The target is an ABC transporter from Bacillales, and the sequence used here may be a single domain of it. The binder is a nanobody (VHH).

Target sequence: MIKTDKSLLDIYFDWEDKLDNDEWYFSNSFESITKDMSSEEAFNYIPNVIEMLFKLDDDFLIWETLYFLIELYNIANTTQIHPFLERNWSLLKIHIKKYDDSYATPFKELKRHLRITESTADSTKRVR

Starting nanobody: QVQLVESGGGLVQAGGSLRLSCAASGFNLFYWNTAWFRRAPGKEREFVAAIRRYRDKTFYTDSVKGRFTISRDHAKNTVSLQMNSLRPEDTAVYYCATRRTDKEYEYWGQGTRVTVSA

Structure prediction before any mutation:
Amino acid sequence: MIKTDKSLLDIYFDWEDKLDNDEWYFSNSFESITKDMSSEEAFNYIPNVIEMLFKLDDDFLIWETLYFLIELYNIANTTQIHPFLERNWSLLKIHIKKYDDSYATPFKELKRHLRITESTADSTKRVR
Amino acid sequence: QVQLVESGGGLVQAGGSLRLSCAASGFNLFYWNTAWFRRAPGKEREFVAAIRRYRDKTFYTDSVKGRFTISRDHAKNTVSLQMNSLRPEDTAVYYCATRRTDKEYEYWGQGTRVTVSA
């Protein structure tokens, strides 16, 4: 089990008050984590963000954290799906679908970035 | 593909009203700060109004306060600008733009033309 980084956990403590006082609170906080990261460090940080996503039960926090994940991939400069993300993809999808299912989502953006084409094999056959 | 498309511009007499709409595809406007800017002929682009992400806190330049109202429709994924009591000096191309950070606006529409005749 990957232990979530304390710097990341602290971002979410009392976040509504912090956001009310600084409309850029999340982007500034995430940038402070990533500002000195190499591409390798950003890729290796991905499991921390995935573990954080599973702890979140608020649609706004999930959206913000998915954009953080996309930013990590931008720094990592790769389309390679992290093995931890790949193993947890189905569970992550279910978790995210429980919350605001709006018109266009950062989860769809992440799928496009990673070139993930999901079969509808769990609902329709694609192997003939 | 991320895209913003403005609509609702046109010709209107002074004192009239128009409603501009900014529709997003490829991302959800609820999570982005959205602003309207305008560029009058021969002038630089200027800020008109903004609506803050997450909460519907709004901001207006002084010359439009009380006449213009910015709003968001989460279901349609649009931000609108209701423009009432229009004046000839409101004549401009109106642009919507979005950002998630305090840096430069990341996405811009192509603009919609508003002409207010005397």

Residues are numbered sequentially along each chain, not by an antibody scheme. The site on the target is mostly helical, with Glu23 and Trp24 in a loop. Its helices mix acidic residues (Glu16, Asp20, Glu31, Asp59, Glu64) with aromatic ones (Trp15, Phe60, Trp63, Tyr67), alongside Leu19 and Ser27.

Each mutant is built on and ranked against the baseline, the best design so far. All structures, and all verdicts on stronger, weaker or unchanged binding, are computed rather than measured.

## Mutant 1: R99W

Arg99 in CDR3, which rests against the target's Trp24, becomes tryptophan. The mutant ranks far worse than the starting design. It cannot be placed reliably on the target, so there are no new contacts to interpret. A rigid indole may fit poorly where a flexible, charged chain sat.

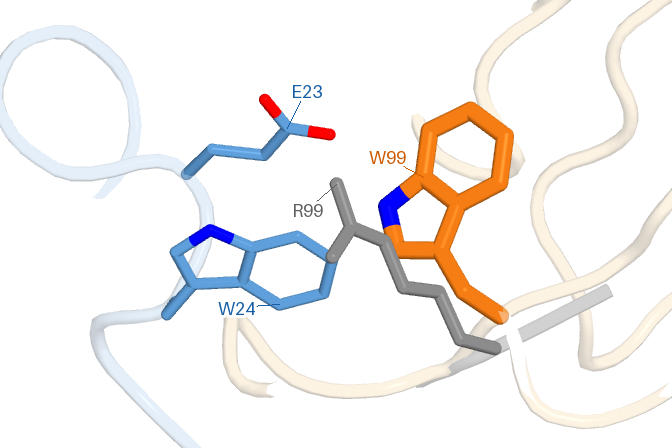
R99W beside target Glu23 and Trp24, with the old side chain in gray, the new one in orange and target residues in blue. In every panel, a dashed line is a polar contact in that particular model; only those that persist from model to model count as bonds in the text.

## Mutant 2: Y54W

Tryptophan replaces Tyr54 in CDR2, which lies against the target's Trp15, Leu19 and Phe60 and hydrogen-bonds to its Glu16. The modelled interface improves, and Y54W joins the baseline.

Trp54 contacts all four of those residues and forms a hydrogen bond with target Asp20. Nearby, binder Arg52 gains a salt bridge to target Glu23, and binder Arg53 reaches target Phe60. The larger ring probably covers this hydrophobic patch more fully while still offering a donor to its acidic rim.

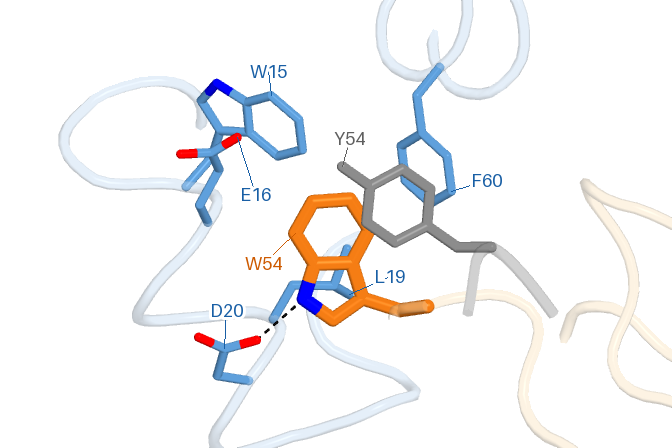
Y54W among target Trp15, Glu16, Leu19, Asp20 and Phe60.

## Mutant 3: R99I+R100Y+T101E

Three consecutive CDR3 residues change. Arg99 contacts target Trp24, Arg100 pairs with target Glu64 and leans on Tyr67, and Thr101 meets target Ser27. The result ranks far worse and yields no trustworthy binding geometry. Removing two positive charges and adding a negative one plausibly clashes with this acidic site, though no single substitution can be blamed.

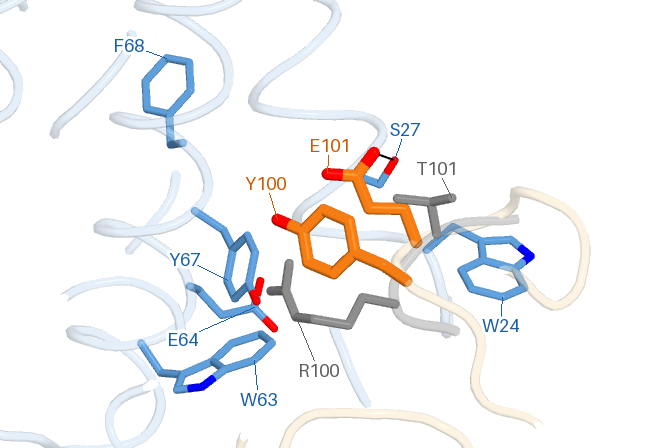
R100Y and T101E with target Trp24, Ser27, Glu64 and Tyr67.

## Mutant 4: F30R

Phe30 in CDR1, which has no consistent contact with the target, becomes arginine. This ranks better and is carried forward with Y54W. Arg30 forms a salt bridge with target Asp59, so the gain likely comes from giving an idle position a charge that complements its surroundings.

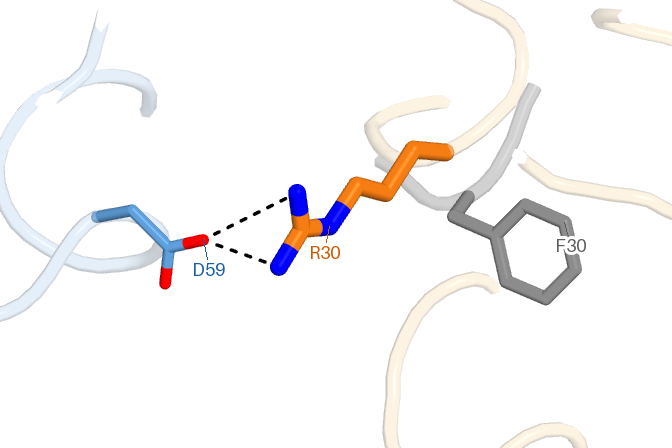
F30R and target Asp59.

## Mutant 5: N28I+Y31L+W54R

In CDR1, Asn28 hydrogen-bonds to target Asp101, and Tyr31 sits against target Phe60 and Trp63. In CDR2, Trp54 covers the hydrophobic patch and bonds to target Asp20. With all three replaced, the modelled interface deteriorates sharply.

Ile28 touches target Ser102 and Tyr103, while Leu31 keeps both aromatic partners and also reaches Tyr103. Arg54 stays on the patch, exchanging the Asp20 bond for salt bridges to target Glu16 and Asp58. Elsewhere, binder Trp32 moves from target Tyr67 to Trp63, and binder Arg100 loses its bridge to target Glu64. The new ion pairs may not repay the loss of two aromatic side chains, but the effects cannot be separated.

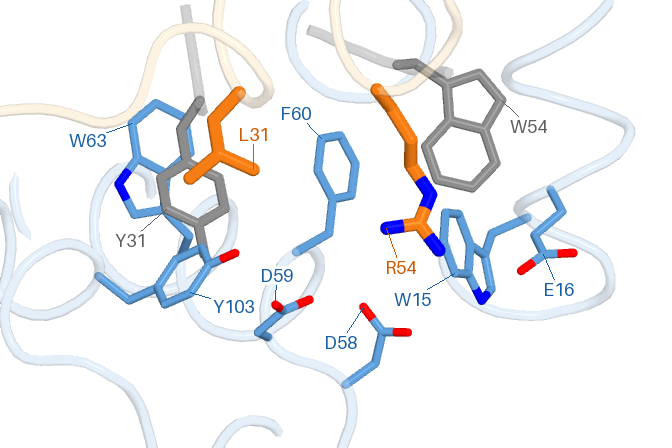
W54R and Y31L with target Trp15, Glu16, Asp58, Phe60, Trp63 and Tyr103.

## Mutant 6: G26A

Alanine replaces Gly26, a CDR1 residue that only grazes target Ala104. The ranking is essentially unchanged, and the baseline keeps glycine. Ala26 brushes target Thr105, which binder Phe27 now also contacts. This edge of the interface seems to have room for a methyl group but little use for it.

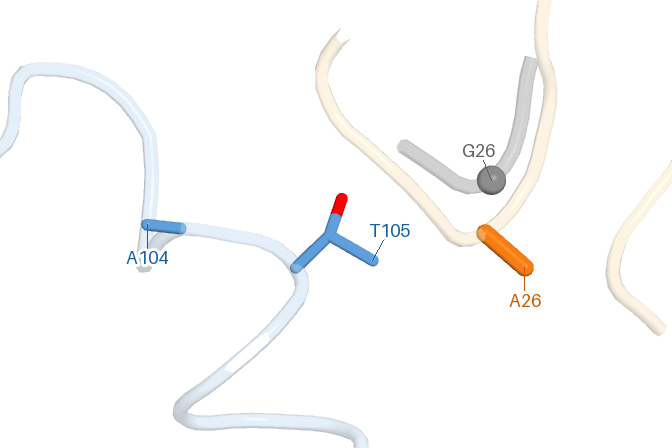
G26A near target Ala104 and Thr105.

## Mutant 7: Y31R

Binder Tyr31, lying against target Phe60 and Trp63, becomes arginine. The mutant ranks worse. Arg31 retains both contacts and adds a salt bridge to target Asp59, but neighbouring Trp32 loses its hold on target Tyr67. A ring probably suits these aromatic partners better, and Asp59 already has a counter-charge in binder Arg30.

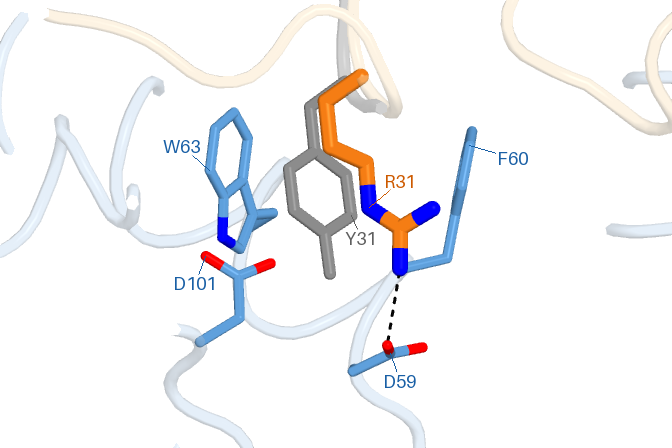
Y31R with target Asp59, Phe60, Trp63 and Asp101.

## Mutant 8: R99W

Tryptophan again replaces binder Arg99 beside target Trp24, now on a baseline carrying F30R+Y54W. The modelled interface deteriorates.

This time the complex can be interpreted. Trp99 still meets Trp24, but binder Asn33 no longer does, and binder Trp32 leaves target Tyr67. New contacts with target Asp59 and Trp63 do not make up the difference. The bulky ring may disturb its neighbours, and it also removes a positive charge facing an acidic surface.

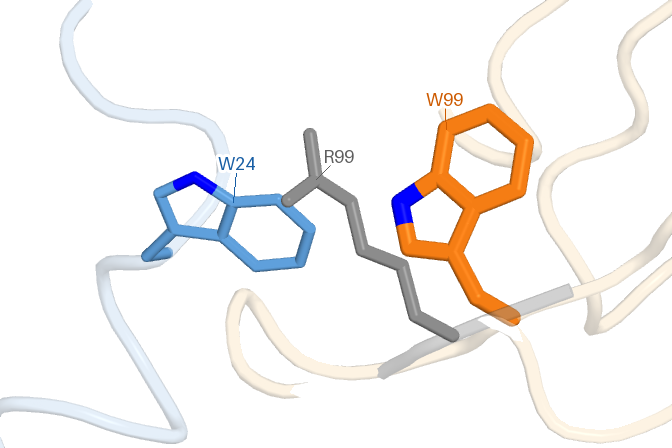
R99W next to target Trp24.

## Mutant 9: R55N

Arg55 in CDR2, salt-bridged to target Asp20, is shortened to asparagine. This ranks far worse than the baseline. Asn55 still hydrogen-bonds to Asp20, but the ion pair is gone, as are the hydrogen bonds from binder Trp54 to Asp20 and from binder Trp32 to target Tyr67. A short, neutral amide appears to be a poor stand-in for a long, cationic chain here.

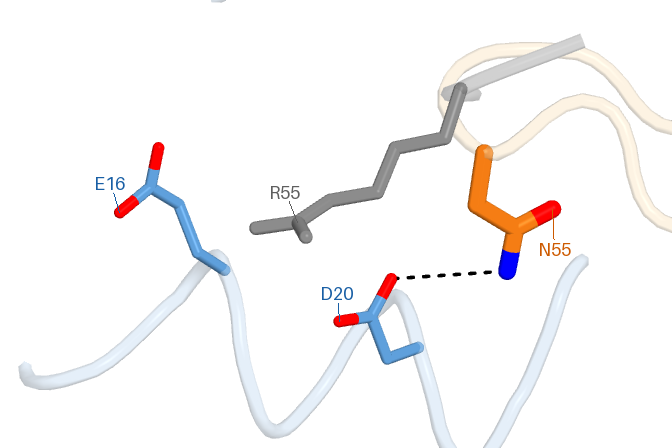
R55N with target Glu16 and Asp20.

## Mutant 10: W32E

Glutamate takes the place of Trp32 in CDR1, which lies against target Tyr67 and hydrogen-bonds to it. The substitution ranks worse. Glu32 finds no lasting partner, and binder Arg100 loses its bridge to target Glu64. Both the lost aromatic surface and the added negative charge could contribute.

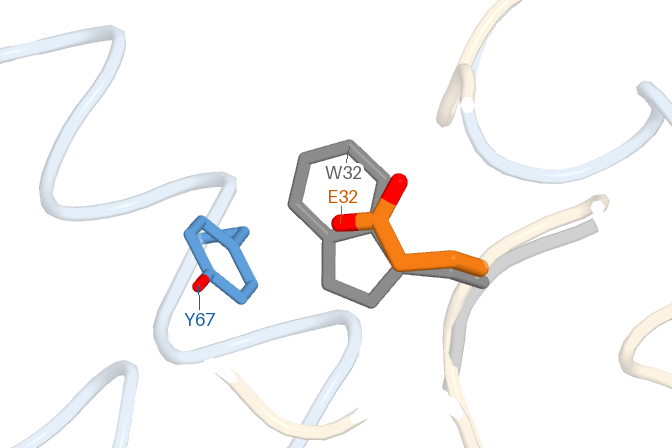
W32E and target Tyr67.

## Mutant 11: R53Y

Arg53 in CDR2 touches target Phe60 and forms a salt bridge with Glu64. With tyrosine in its place, the modelled interface deteriorates. Tyr53 keeps both partners, but engages Glu64 through an ordinary hydrogen bond. Since the other contacts hold, the missing charge is the likeliest cause.

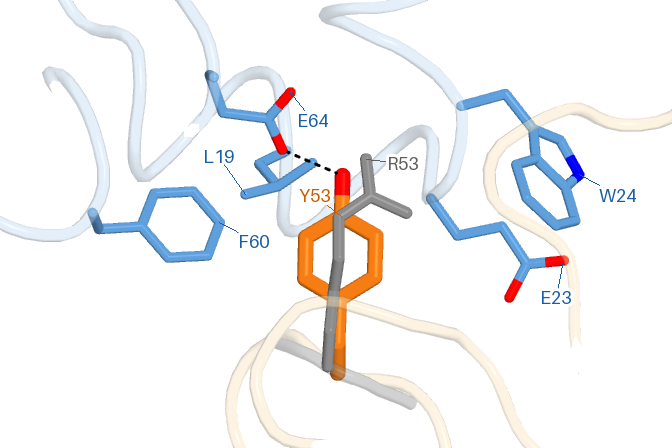
R53Y with target Leu19, Glu23, Trp24, Phe60 and Glu64.

## Mutant 12: R30L+Y31F+R53P

These substitutions replace binder Arg30, paired with target Asp59; Tyr31, against target Phe60 and Trp63; and Arg53, engaging target Phe60 and Glu64. Together they rank far worse.

The nanobody shifts on the target. Leu30 has no stable contact, Phe31 adds target Ser102 and Tyr103 to its partners, and Pro53 retains only Phe60. Binder Trp32 also loses target Tyr67, and binder Arg100 its bridge to Glu64. Lost ion pairs are a plausible cause, and proline may distort CDR2, but this mutant alone cannot apportion the damage.

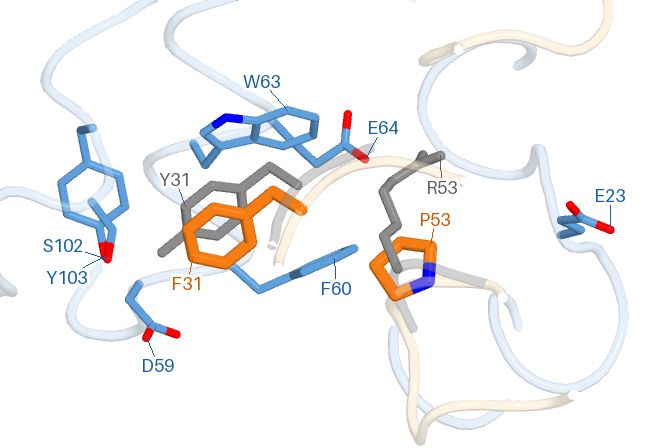
Y31F and R53P with target Phe60, Trp63, Glu64, Ser102 and Tyr103.

## Mutant 13: T101M

Thr101 in CDR3, which sits against target Ser27, becomes methionine. The modelled interface deteriorates markedly. Met101 only skims target Trp24, Ser27 and Glu64. Although binder Asp102 picks up a hydrogen bond to Ser27, binder Tyr31 loses target Phe60 and binder Trp32 loses target Tyr67. The longer chain probably does not fit threonine's space, unsettling CDR1 as well.

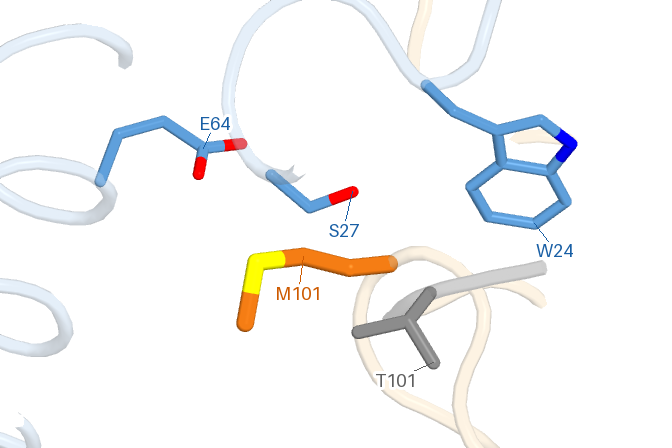
T101M near target Trp24, Ser27 and Glu64.

## Mutant 14: D102L

Leucine replaces Asp102, another CDR3 residue against target Trp24. The mutant ranks far worse. Leu102 keeps that contact, but binder Asn33 loses its own contact with Trp24, and the hydrogen bond from binder Trp32 to target Tyr67 disappears. These changes hardly explain so large a drop. Aspartate may help shape CDR3 among the loop's basic residues.

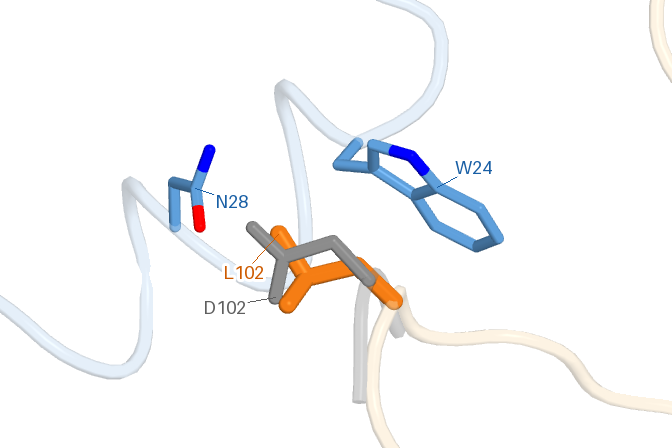
D102L with target Trp24 and Asn28.

## Mutant 15: R30L

Binder Arg30, the partner of target Asp59, now becomes leucine with no accompanying change. The modelled interface deteriorates steeply. Like the original phenylalanine, Leu30 makes no persistent contact, which supports the idea that this position contributes through charge. This substitution could also account for much of the decline in mutant 12.

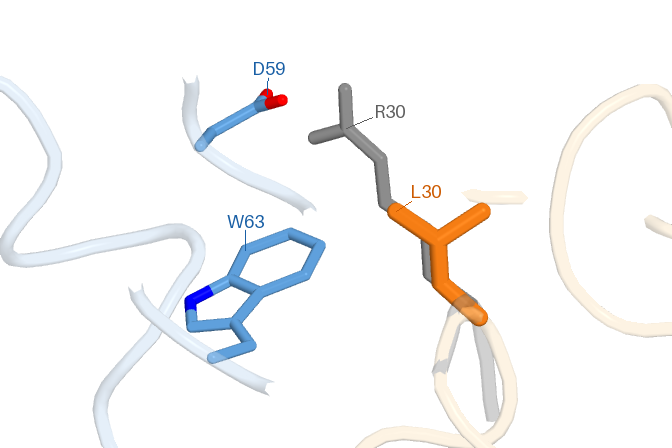
R30L with target Asp59 and Trp63.

## Mutant 16: Y31H+R52G+R55K

In the baseline, Tyr31 contacts target Phe60 and Trp63, Arg52 lies against target Glu23 in a salt bridge, and Arg55 pairs with target Asp20. The triple mutant ranks better and becomes the baseline.

His31 and Lys55 preserve their predecessors' contacts, while Gly52 scarcely reaches Glu23. Binder Arg53 now engages Glu23 through hydrogen bonds involving the backbone of each residue, and also rests on target Trp24. The gain comes despite binder Trp32 losing target Tyr67 and binder Arg100 losing its bridge to target Glu64. Glycine may let CDR2 settle closer to the target's loop, although this mutant does not isolate its effect.

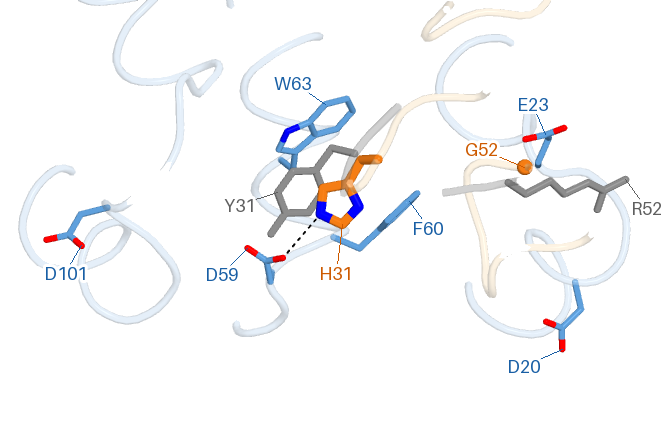
Y31H and R52G with target Glu23, Asp59, Phe60 and Trp63.

## Mutant 17: K55R

Binder Lys55, salt-bridged to target Asp20, returns to arginine. The two versions rank about level, so lysine stays. Arg55 bridges to target Glu16 as well as Asp20, with no evident benefit. Either cation seems sufficient, which suggests that the previous gain lies with Y31H, R52G or both.

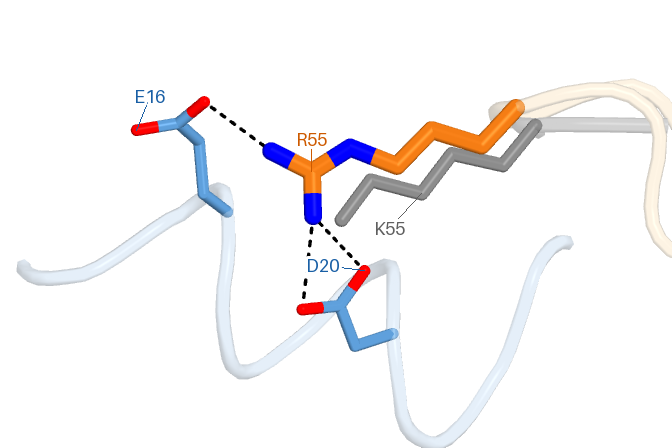
K55R with target Glu16 and Asp20.

## The top-ranked design

Mutant 16 is the best of the series, differing from the start by F30R+Y31H+R52G+Y54W+R55K. It ranks far better than the starting nanobody, and its interface is predicted with confidence.

Final sequence: QVQLVESGGGLVQAGGSLRLSCAASGFNLRHWNTAWFRRAPGKEREFVAAIGRWKDKTFYTDSVKGRFTISRDHAKNTVSLQMNSLRPEDTAVYYCATRRTDKEYEYWGQGTRVTVSA

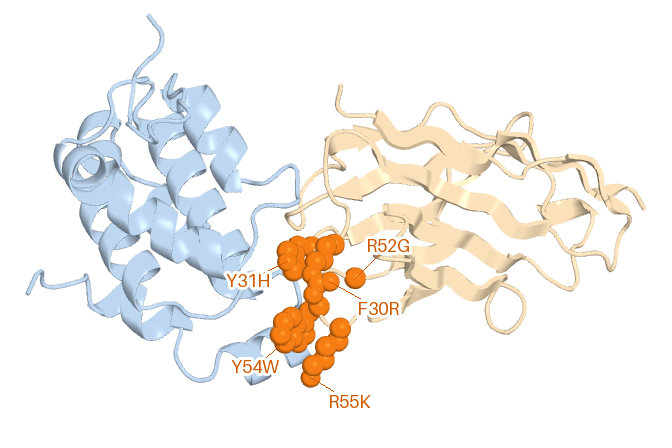
The whole final complex, with the target in pale blue, the binder in pale orange and side chains that differ from the start as orange spheres.

## What the target wants from a binder

The predictions favor positive charges placed opposite particular target acids: arginine at binder position 30 for Asp59, arginine at 53 for Glu64, and lysine or arginine at 55 for Asp20. Over the target's hydrophobic residues they favor rings, with tryptophan at binder position 54 covering Trp15, Leu19 and Phe60, and histidine or tyrosine at 31 facing Phe60 and Trp63. Binder Trp32 is preferred to glutamate, but its contact with target Tyr67 appears dispensable, since in the best design it lies against Trp63 instead.

Around target Trp24 and Ser27, the models prefer the binder's existing Arg99, Thr101 and Asp102. Binder Asn33, Arg100 and Lys103 also contribute contacts, the last a salt bridge to target Glu31, though none is varied alone. Glycine at binder position 52 is compatible with close backbone contact between CDR2 and target Glu23.

The changes to avoid, by these predictions, are neutralizing binder positions 30, 53 or 55, putting an acid at 32, and introducing bulky hydrophobic residues at 99, 101 or 102. An extra salt bridge does not by itself promise stronger predicted binding, especially when it costs a well-placed aromatic ring.